# An antibody Fv against a MarR family regulator

The target was a MarR family transcriptional regulator from Catenulispora, possibly just one domain of it. The site considered here spanned two helices, the strands between them and short connecting loops.

Target sequence: MGVDQNPAAVGELFETVTVLMMRHVPAPDGLSLTAAATLSSLRRRGPQRITSLAVSQGVTQPSMTQLLRRLEDAGLVVRVADPTDGRVVLVELTAAGEETLRTRWNTRLAHLDKVLETLTAEERATLQRAAEQALPVAQKLVNSLAARY

Starting heavy and light variable domains: VH: EVQLQESGPSLVKPSQTLSLTCSVTGDSVTRQAWSWIRKFPGNKLEYMGYITNKGRTYYHPSLKSRISITRDTSKNQYYLQLNSVTTEDTATYYCARYNLIYWGQGTSVTVSS VL: DIVLTQSPATLSVTPGDSVSLSCRASQSVDEDLHWYQQKSHESPRLLIKYADERMSGIPSRFSGSGSGTDFTLSINSVETEDFGMYFCQQSEEISLTFGGGTKLEIK

Here is the predicted structure of the unmutated complex.
């Protein structure tokens, strides 16, 4: 019922999926989790200040600065002026950075498809329907938490 | 490996427009941001500006009334235009990737009557 | 614009000498200060990024230090290939600026 607001089932699902993705759907290319998350945030939300990225990614500003220097050296991000205040510097994803995220995602999907081969057709269909129902809610949650800053 | 090569005239008359081309190999003009820098006689370097993969530009304030940086993705080239040149624009002009790791060889431009 | 002042303007040395080149910024640039070498008829070559990070392939005799407004490039035991111009460059602002350069020349 609506009174069945126990978070345990959602928590167990999230932990199980996280373990699955980390252990059996590997990241392909030497990007750290923080680097990939930073690039993904820039893709979703556009140009951001270093301080905002540090807060939203849960790392110190010196750590984010070092990460962004590496991403910039690799050509995955650039610094641009804020159009409303030319003295404010924002970090922006390059097309190379977008391509890196796309390649990473496609590689992970290929690995996931192999993992899912152990399921029956009905089990895969059940997982597909559950994913279609849950994804908009999960995205809304992620977006609302990032936007608090 | 990324390589950049400048091309254009070596002599331009005062009041004319200086137009230079940077040809890029080993990377795509649309994947990165790209800069122009110049070195005056006497070894003073000046950062002129850049263009990003999304076409956003930055121009040094002293040049912004006269400078234009553009690109042609089909040719994998980007361009510098500097209007209304004077003898003070005599310099060696370099193209470079935005982060200034990769530079062209430079092209010498003299502004003289 | 952030003004970078390099000193000395010229440094005359014998191969084997150790030298230090100074770059002072008109305001803090944190660690966003980079060092380039330019030999005659060549384009600038990045030696040190972010004050102290030596680029791949740069000999260990080159080192950088400093933060904020005062920066130093050190060359331990200068070799004949090291003569040329040295520039500092800041990237704290997107309006990038360079120092006036130090000429390292043979005595």

Residues were numbered sequentially along each chain, not by an antibody scheme. Every structure and binding change below was predicted by a computational model, and none was observed experimentally. Each step mutated the parent, meaning the best design up to that point.

## Around the binding loops

The starting design had no reliable pose on the target, so its residues had no assignable partners. The first step combined heavy N99F, in CDR-H3, with light Y50I, in CDR-L2. The pair left the predicted hold on the target looser and was dropped. No pose emerged to explain why.

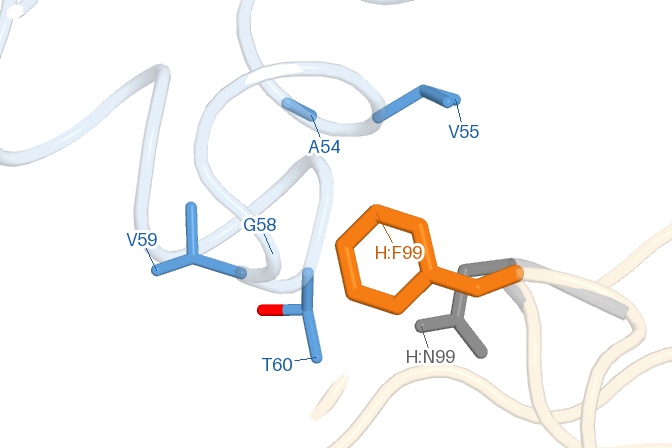
Heavy N99F near target Val55, Val59 and Thr60, with the old binder laid onto the new pose, the old side chain gray, the new one orange and target residues blue. Throughout, dashed lines are the polar contacts of just the one model drawn; the text goes by what most predictions agree on, which may be fewer bonds.

Light S91E replaced a small CDR-L3 serine, whose contacts were unknown, with an acid. It made computed binding weaker and was discarded, with the placement still uncertain.

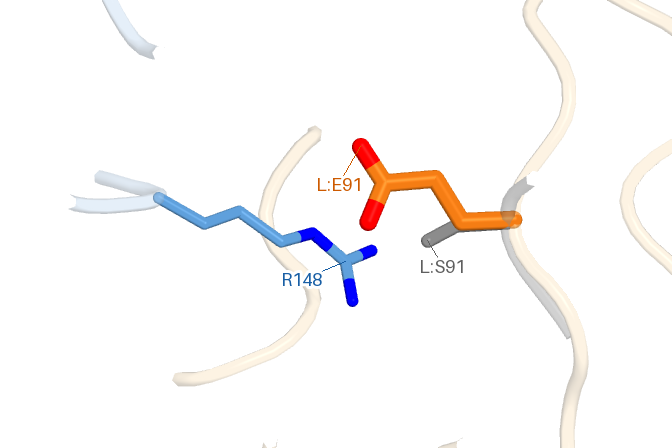
Light S91E near target Arg148, with the old binder laid onto the new pose.

Heavy R56L traded a CDR-H2 arginine, also without known partners, for leucine. It seemed unfavorable to modelled binding and was not kept. The lost charge may have mattered, but no dependable structure showed this.

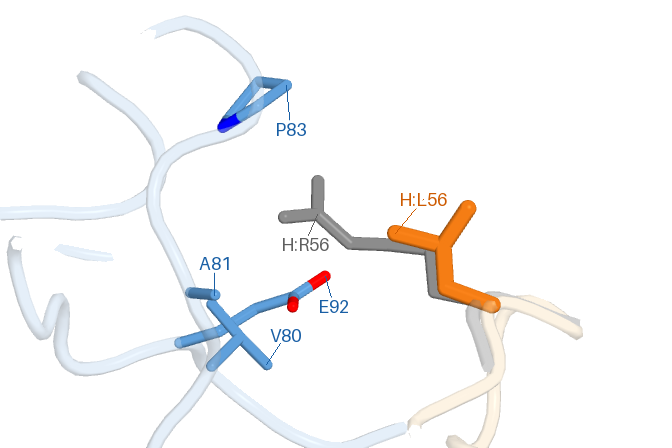
Heavy R56L beside target Val80, Ala81, Pro83 and Glu92.

Light I94E put an acid in place of an unplaced CDR-L3 isoleucine. The predicted hold loosened, the pose remained unresolved, and the parent stayed.

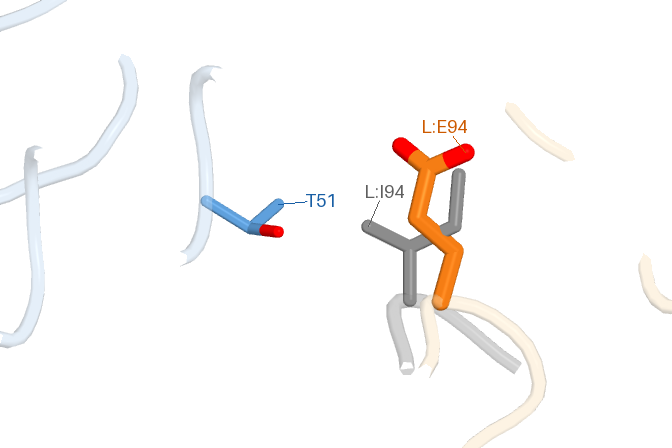
Light I94E near target Thr51, with the old binder laid onto the new pose.

Heavy K54W exchanged a CDR-H2 lysine of unknown contacts for a bulky aromatic. Computed binding weakened, so it was set aside. Without a pose, added bulk and lost charge could not be told apart.

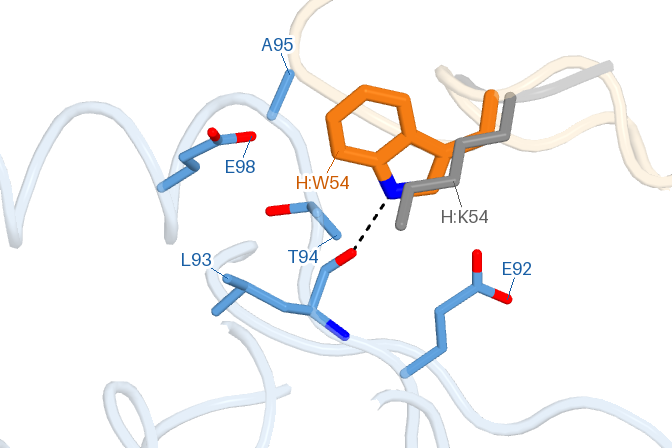
Heavy K54W beside target Glu92, Leu93, Thr94, Ala95 and Glu98.

Heavy Y98H gave CDR-H3 a smaller ring in place of a tyrosine with no established partner. The model found it unfavorable to binding, and tyrosine remained. Again there were no trustworthy contacts to interpret.

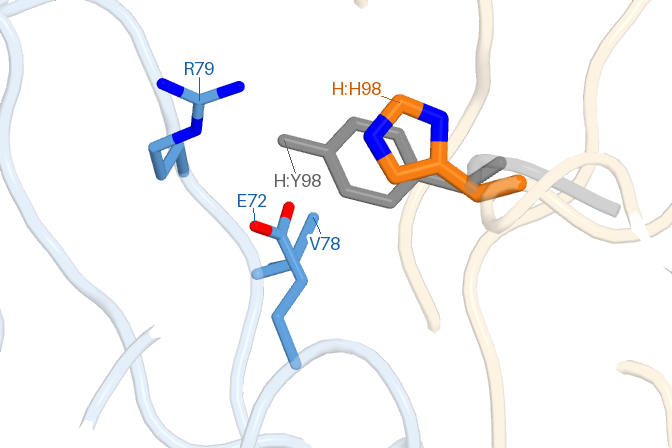
Heavy Y98H beside target Glu72, Val78 and Arg79.

## Light CDR3 and other loop positions

Light I94V shortened the still unplaced isoleucine by one carbon. It left the predicted hold looser, produced no reliable pose and was dropped.

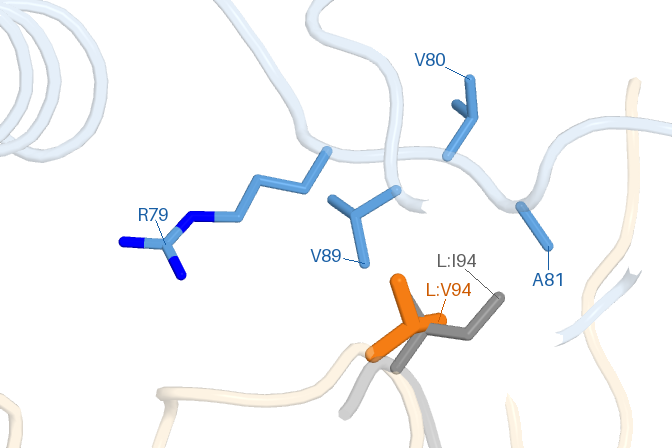
Light I94V beside target Arg79, Val80, Ala81 and Val89.

Light I94L kept the size of that same isoleucine but moved its branch away from the backbone. It made computed binding stronger, and this design became the parent. A credible pose appeared, with light Leu94 resting against a target strand at Arg79, Val80 and Ala81. Since leucine and isoleucine are isomers, the gain probably came from shape more than from hydrophobicity.

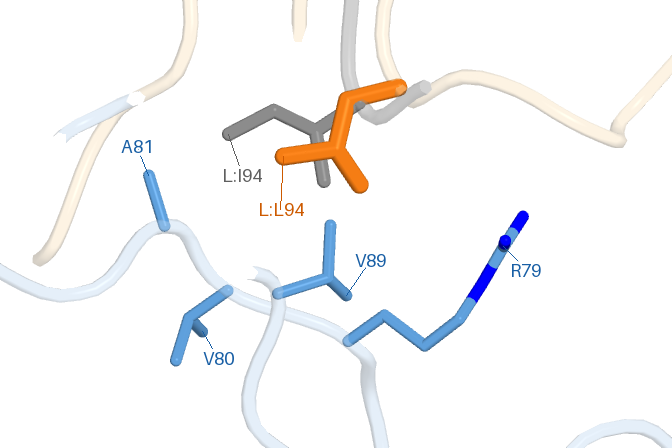
Light I94L beside target Arg79, Val80, Ala81 and Val89.

Light E31I/L94A changed a CDR-L1 glutamate that grazed target Arg69, along with the leucine on the strand. The pair seemed strongly unfavorable to predicted binding and was discarded. The pose was lost. Alanine may have been too short to cover the strand, though neither mutation was isolated.

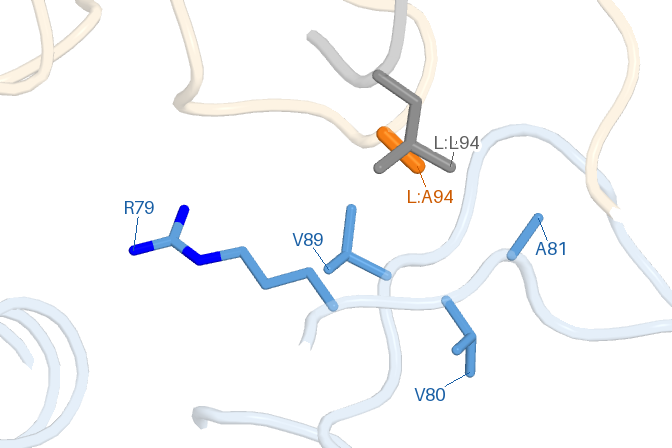
Light L94A beside target Arg79, Val80, Ala81 and Val89.

The next step paired heavy R31K with light L94F. Heavy Arg31, in CDR-H1, had formed a salt bridge with target Glu99 and met target Ala96 through packing and a backbone-to-backbone hydrogen bond, while light Leu94 lay on the strand. The modelled hold became far looser, and the parent stayed. No reliable pose survived. Lysine's shorter reach, phenylalanine's rigid bulk or both could have been responsible.

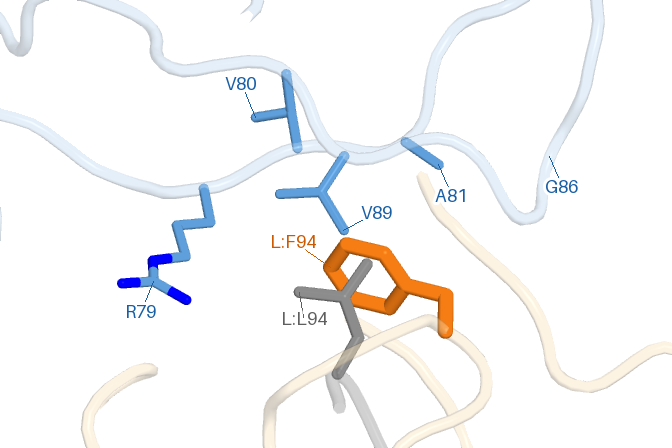
Light L94F beside target Arg79, Val80, Ala81, Gly86 and Val89.

## Heavy CDR2 and CDR1

Heavy N53D altered a CDR-H2 asparagine that sat against target Thr94 and Ala95, at the start of a helix. It made predicted binding stronger and was carried forward. The aspartate kept that packing and added a hydrogen bond to the backbone of target Ala95, while heavy Lys54 gained one to the backbone of target Leu93. The first turn of a helix exposes backbone NH groups and carries a partial positive charge, which likely suited a carboxylate better than a neutral amide.

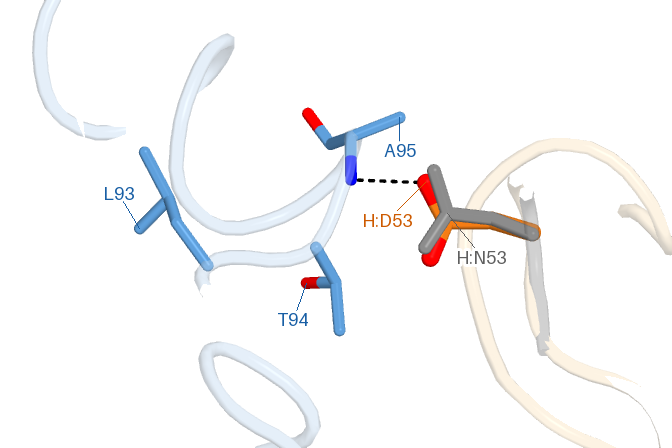
Heavy N53D beside target Leu93, Thr94 and Ala95.

Heavy D53N with light D32G removed two acids. Heavy Asp53 had made the contacts just described, and light Asp32, in CDR-L1, had formed a salt bridge with target Arg69. The combination seemed strongly unfavorable to computed binding and was not kept. The asparagine retained only its packing on target Thr94, and the glycine hardly reached target Arg69. The reversion undid the previous gain, and the missing salt bridge plausibly added to the cost.

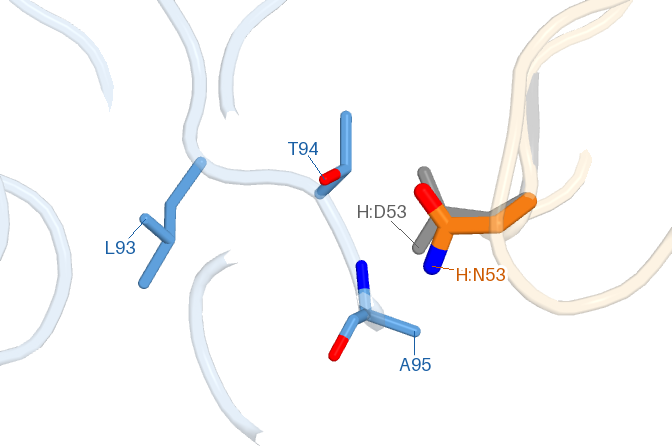
Heavy D53N beside target Leu93, Thr94 and Ala95.

Heavy Q32Y replaced a CDR-H1 glutamine that lay against target Gly75. It left the predicted hold about as it was, so glutamine stayed. The tyrosine touched both Gly75 and Ala96 of the target, suggesting that there was room for a ring but little to gain from it.

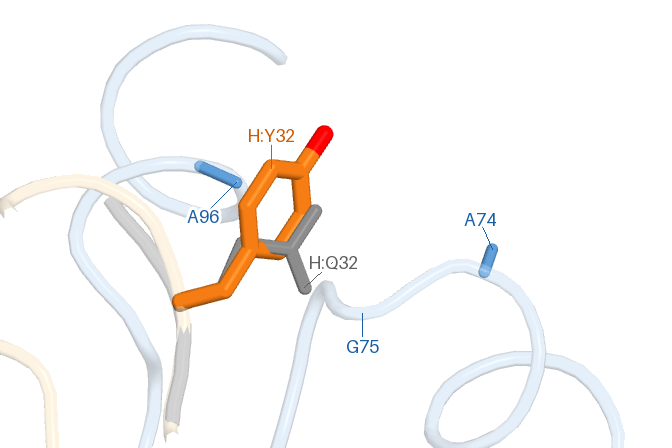
Heavy Q32Y beside target Ala74, Gly75 and Ala96.

## The light loops and heavy CDR3

Light L94P replaced the leucine, which in this parent contacted target Val89 as well as Arg79, Val80 and Ala81. It made computed binding much weaker and was dropped. The pose disappeared, perhaps because proline both shortened the side chain's reach and constrained the loop.

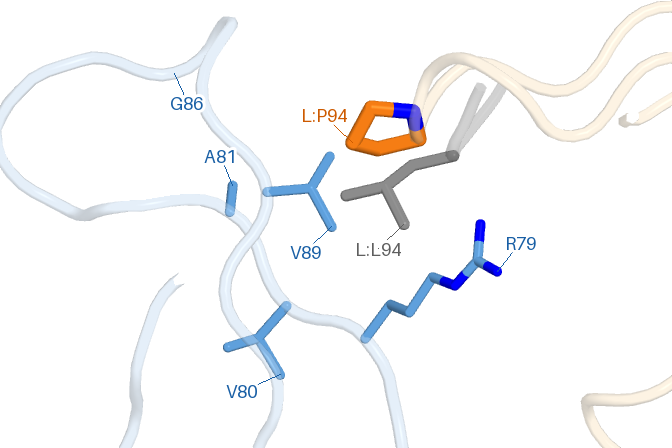
Light L94P beside target Arg79, Val80, Ala81, Gly86 and Val89.

Light L94D put a short acid in place of that leucine and its strand contacts. It seemed strongly unfavorable to modelled binding, and leucine remained. No dependable pose was found. Although target Arg79 was close, the patch was largely nonpolar, and burying a carboxylate there was probably costly.

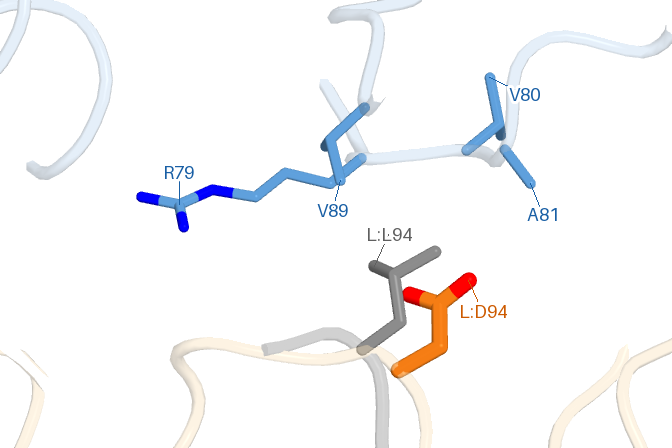
Light L94D beside target Arg79, Val80, Ala81 and Val89.

Heavy I101Y was combined with light E31I. Heavy Ile101, in CDR-H3, had no consistent target contact, whereas light Glu31 formed a salt bridge with target Arg69 in this parent. The pair left the predicted hold tighter and was kept. The tyrosine made no lasting contact either. Light Ile31 lay against target Arg69, light Asp30 gained a salt bridge to it, and heavy Gln32 lost touch with target Gly75.

Arginine offers both a charged tip and a nonpolar stem, so an isoleucine between two acids may have suited it better than three acids in a row. An indirect effect of the tyrosine could not be excluded. The earlier appearance of light E31I in a much weaker design also pointed toward light L94A as the likelier cause of that loss.

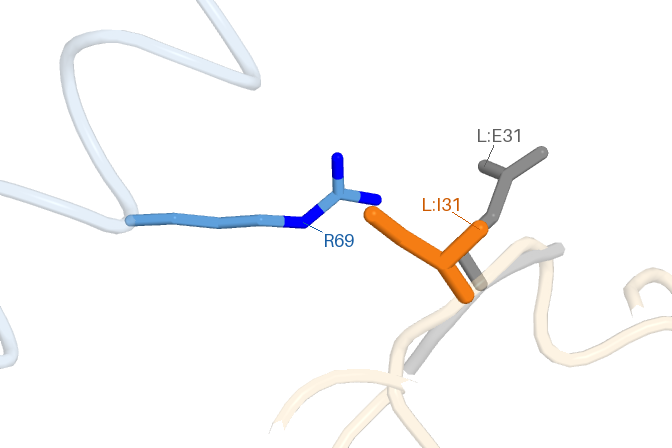
Light E31I beside target Arg69.

## The whole interface

The best design carried heavy N53D/I101Y and light E31I/I94L. Its predicted binding was far better than that of the start, although the interface was modelled with only moderate confidence.

Final sequences: VH: EVQLQESGPSLVKPSQTLSLTCSVTGDSVTRQAWSWIRKFPGNKLEYMGYITDKGRTYYHPSLKSRISITRDTSKNQYYLQLNSVTTEDTATYYCARYNLYYWGQGTSVTVSS VL: DIVLTQSPATLSVTPGDSVSLSCRASQSVDIDLHWYQQKSHESPRLLIKYADERMSGIPSRFSGSGSGTDFTLSINSVETEDFGMYFCQQSEELSLTFGGGTKLEIK

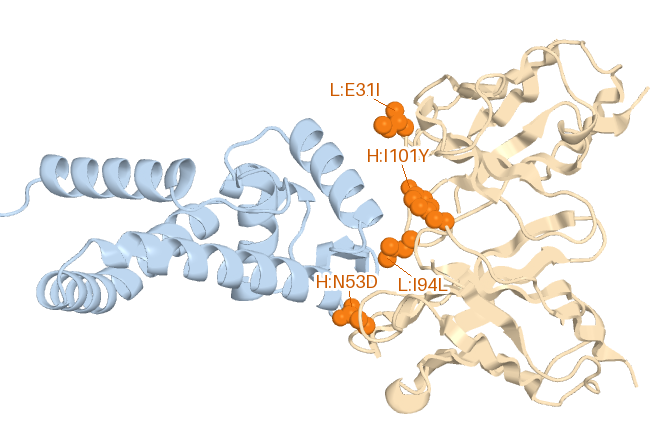
The final complex, with the target pale blue, the binder pale orange and side chains that differ from the start as orange spheres.

On the target strand from Arg79 to Ala81, with nearby Val89, the predictions favored leucine at light 94. Isoleucine, valine, glutamate, proline and aspartate all fared worse, as did alanine and phenylalanine in paired mutations. Target Arg79 also made hydrogen bonds through its backbone with heavy Tyr50 and Tyr98, and with the backbones of light Ser91 and Glu92. Heavy Tyr98 additionally lay against target Val78 and hydrogen-bonded to target Glu72.

At target Ala95, the predictions favored a short acid, heavy Asp53, over an amide. Around target Arg69, they favored light Asp30 and Asp32 for salt bridges, with light Ile31 and Tyr50 supplying packing. The target's acids were met by long basic side chains: Glu99 by heavy Arg31, Glu98 by heavy Lys54, Glu92 by heavy Arg56 and Asp73 by light Lys49. These pairings rested mainly on the final model, since none was tested alone in a parent with a reliable pose.

Overall, the predictions favored keeping these complementary charges and the tyrosines along the strand, not counting on extra bulk at heavy 32, and above all avoiding acids, proline or a change of shape at light 94.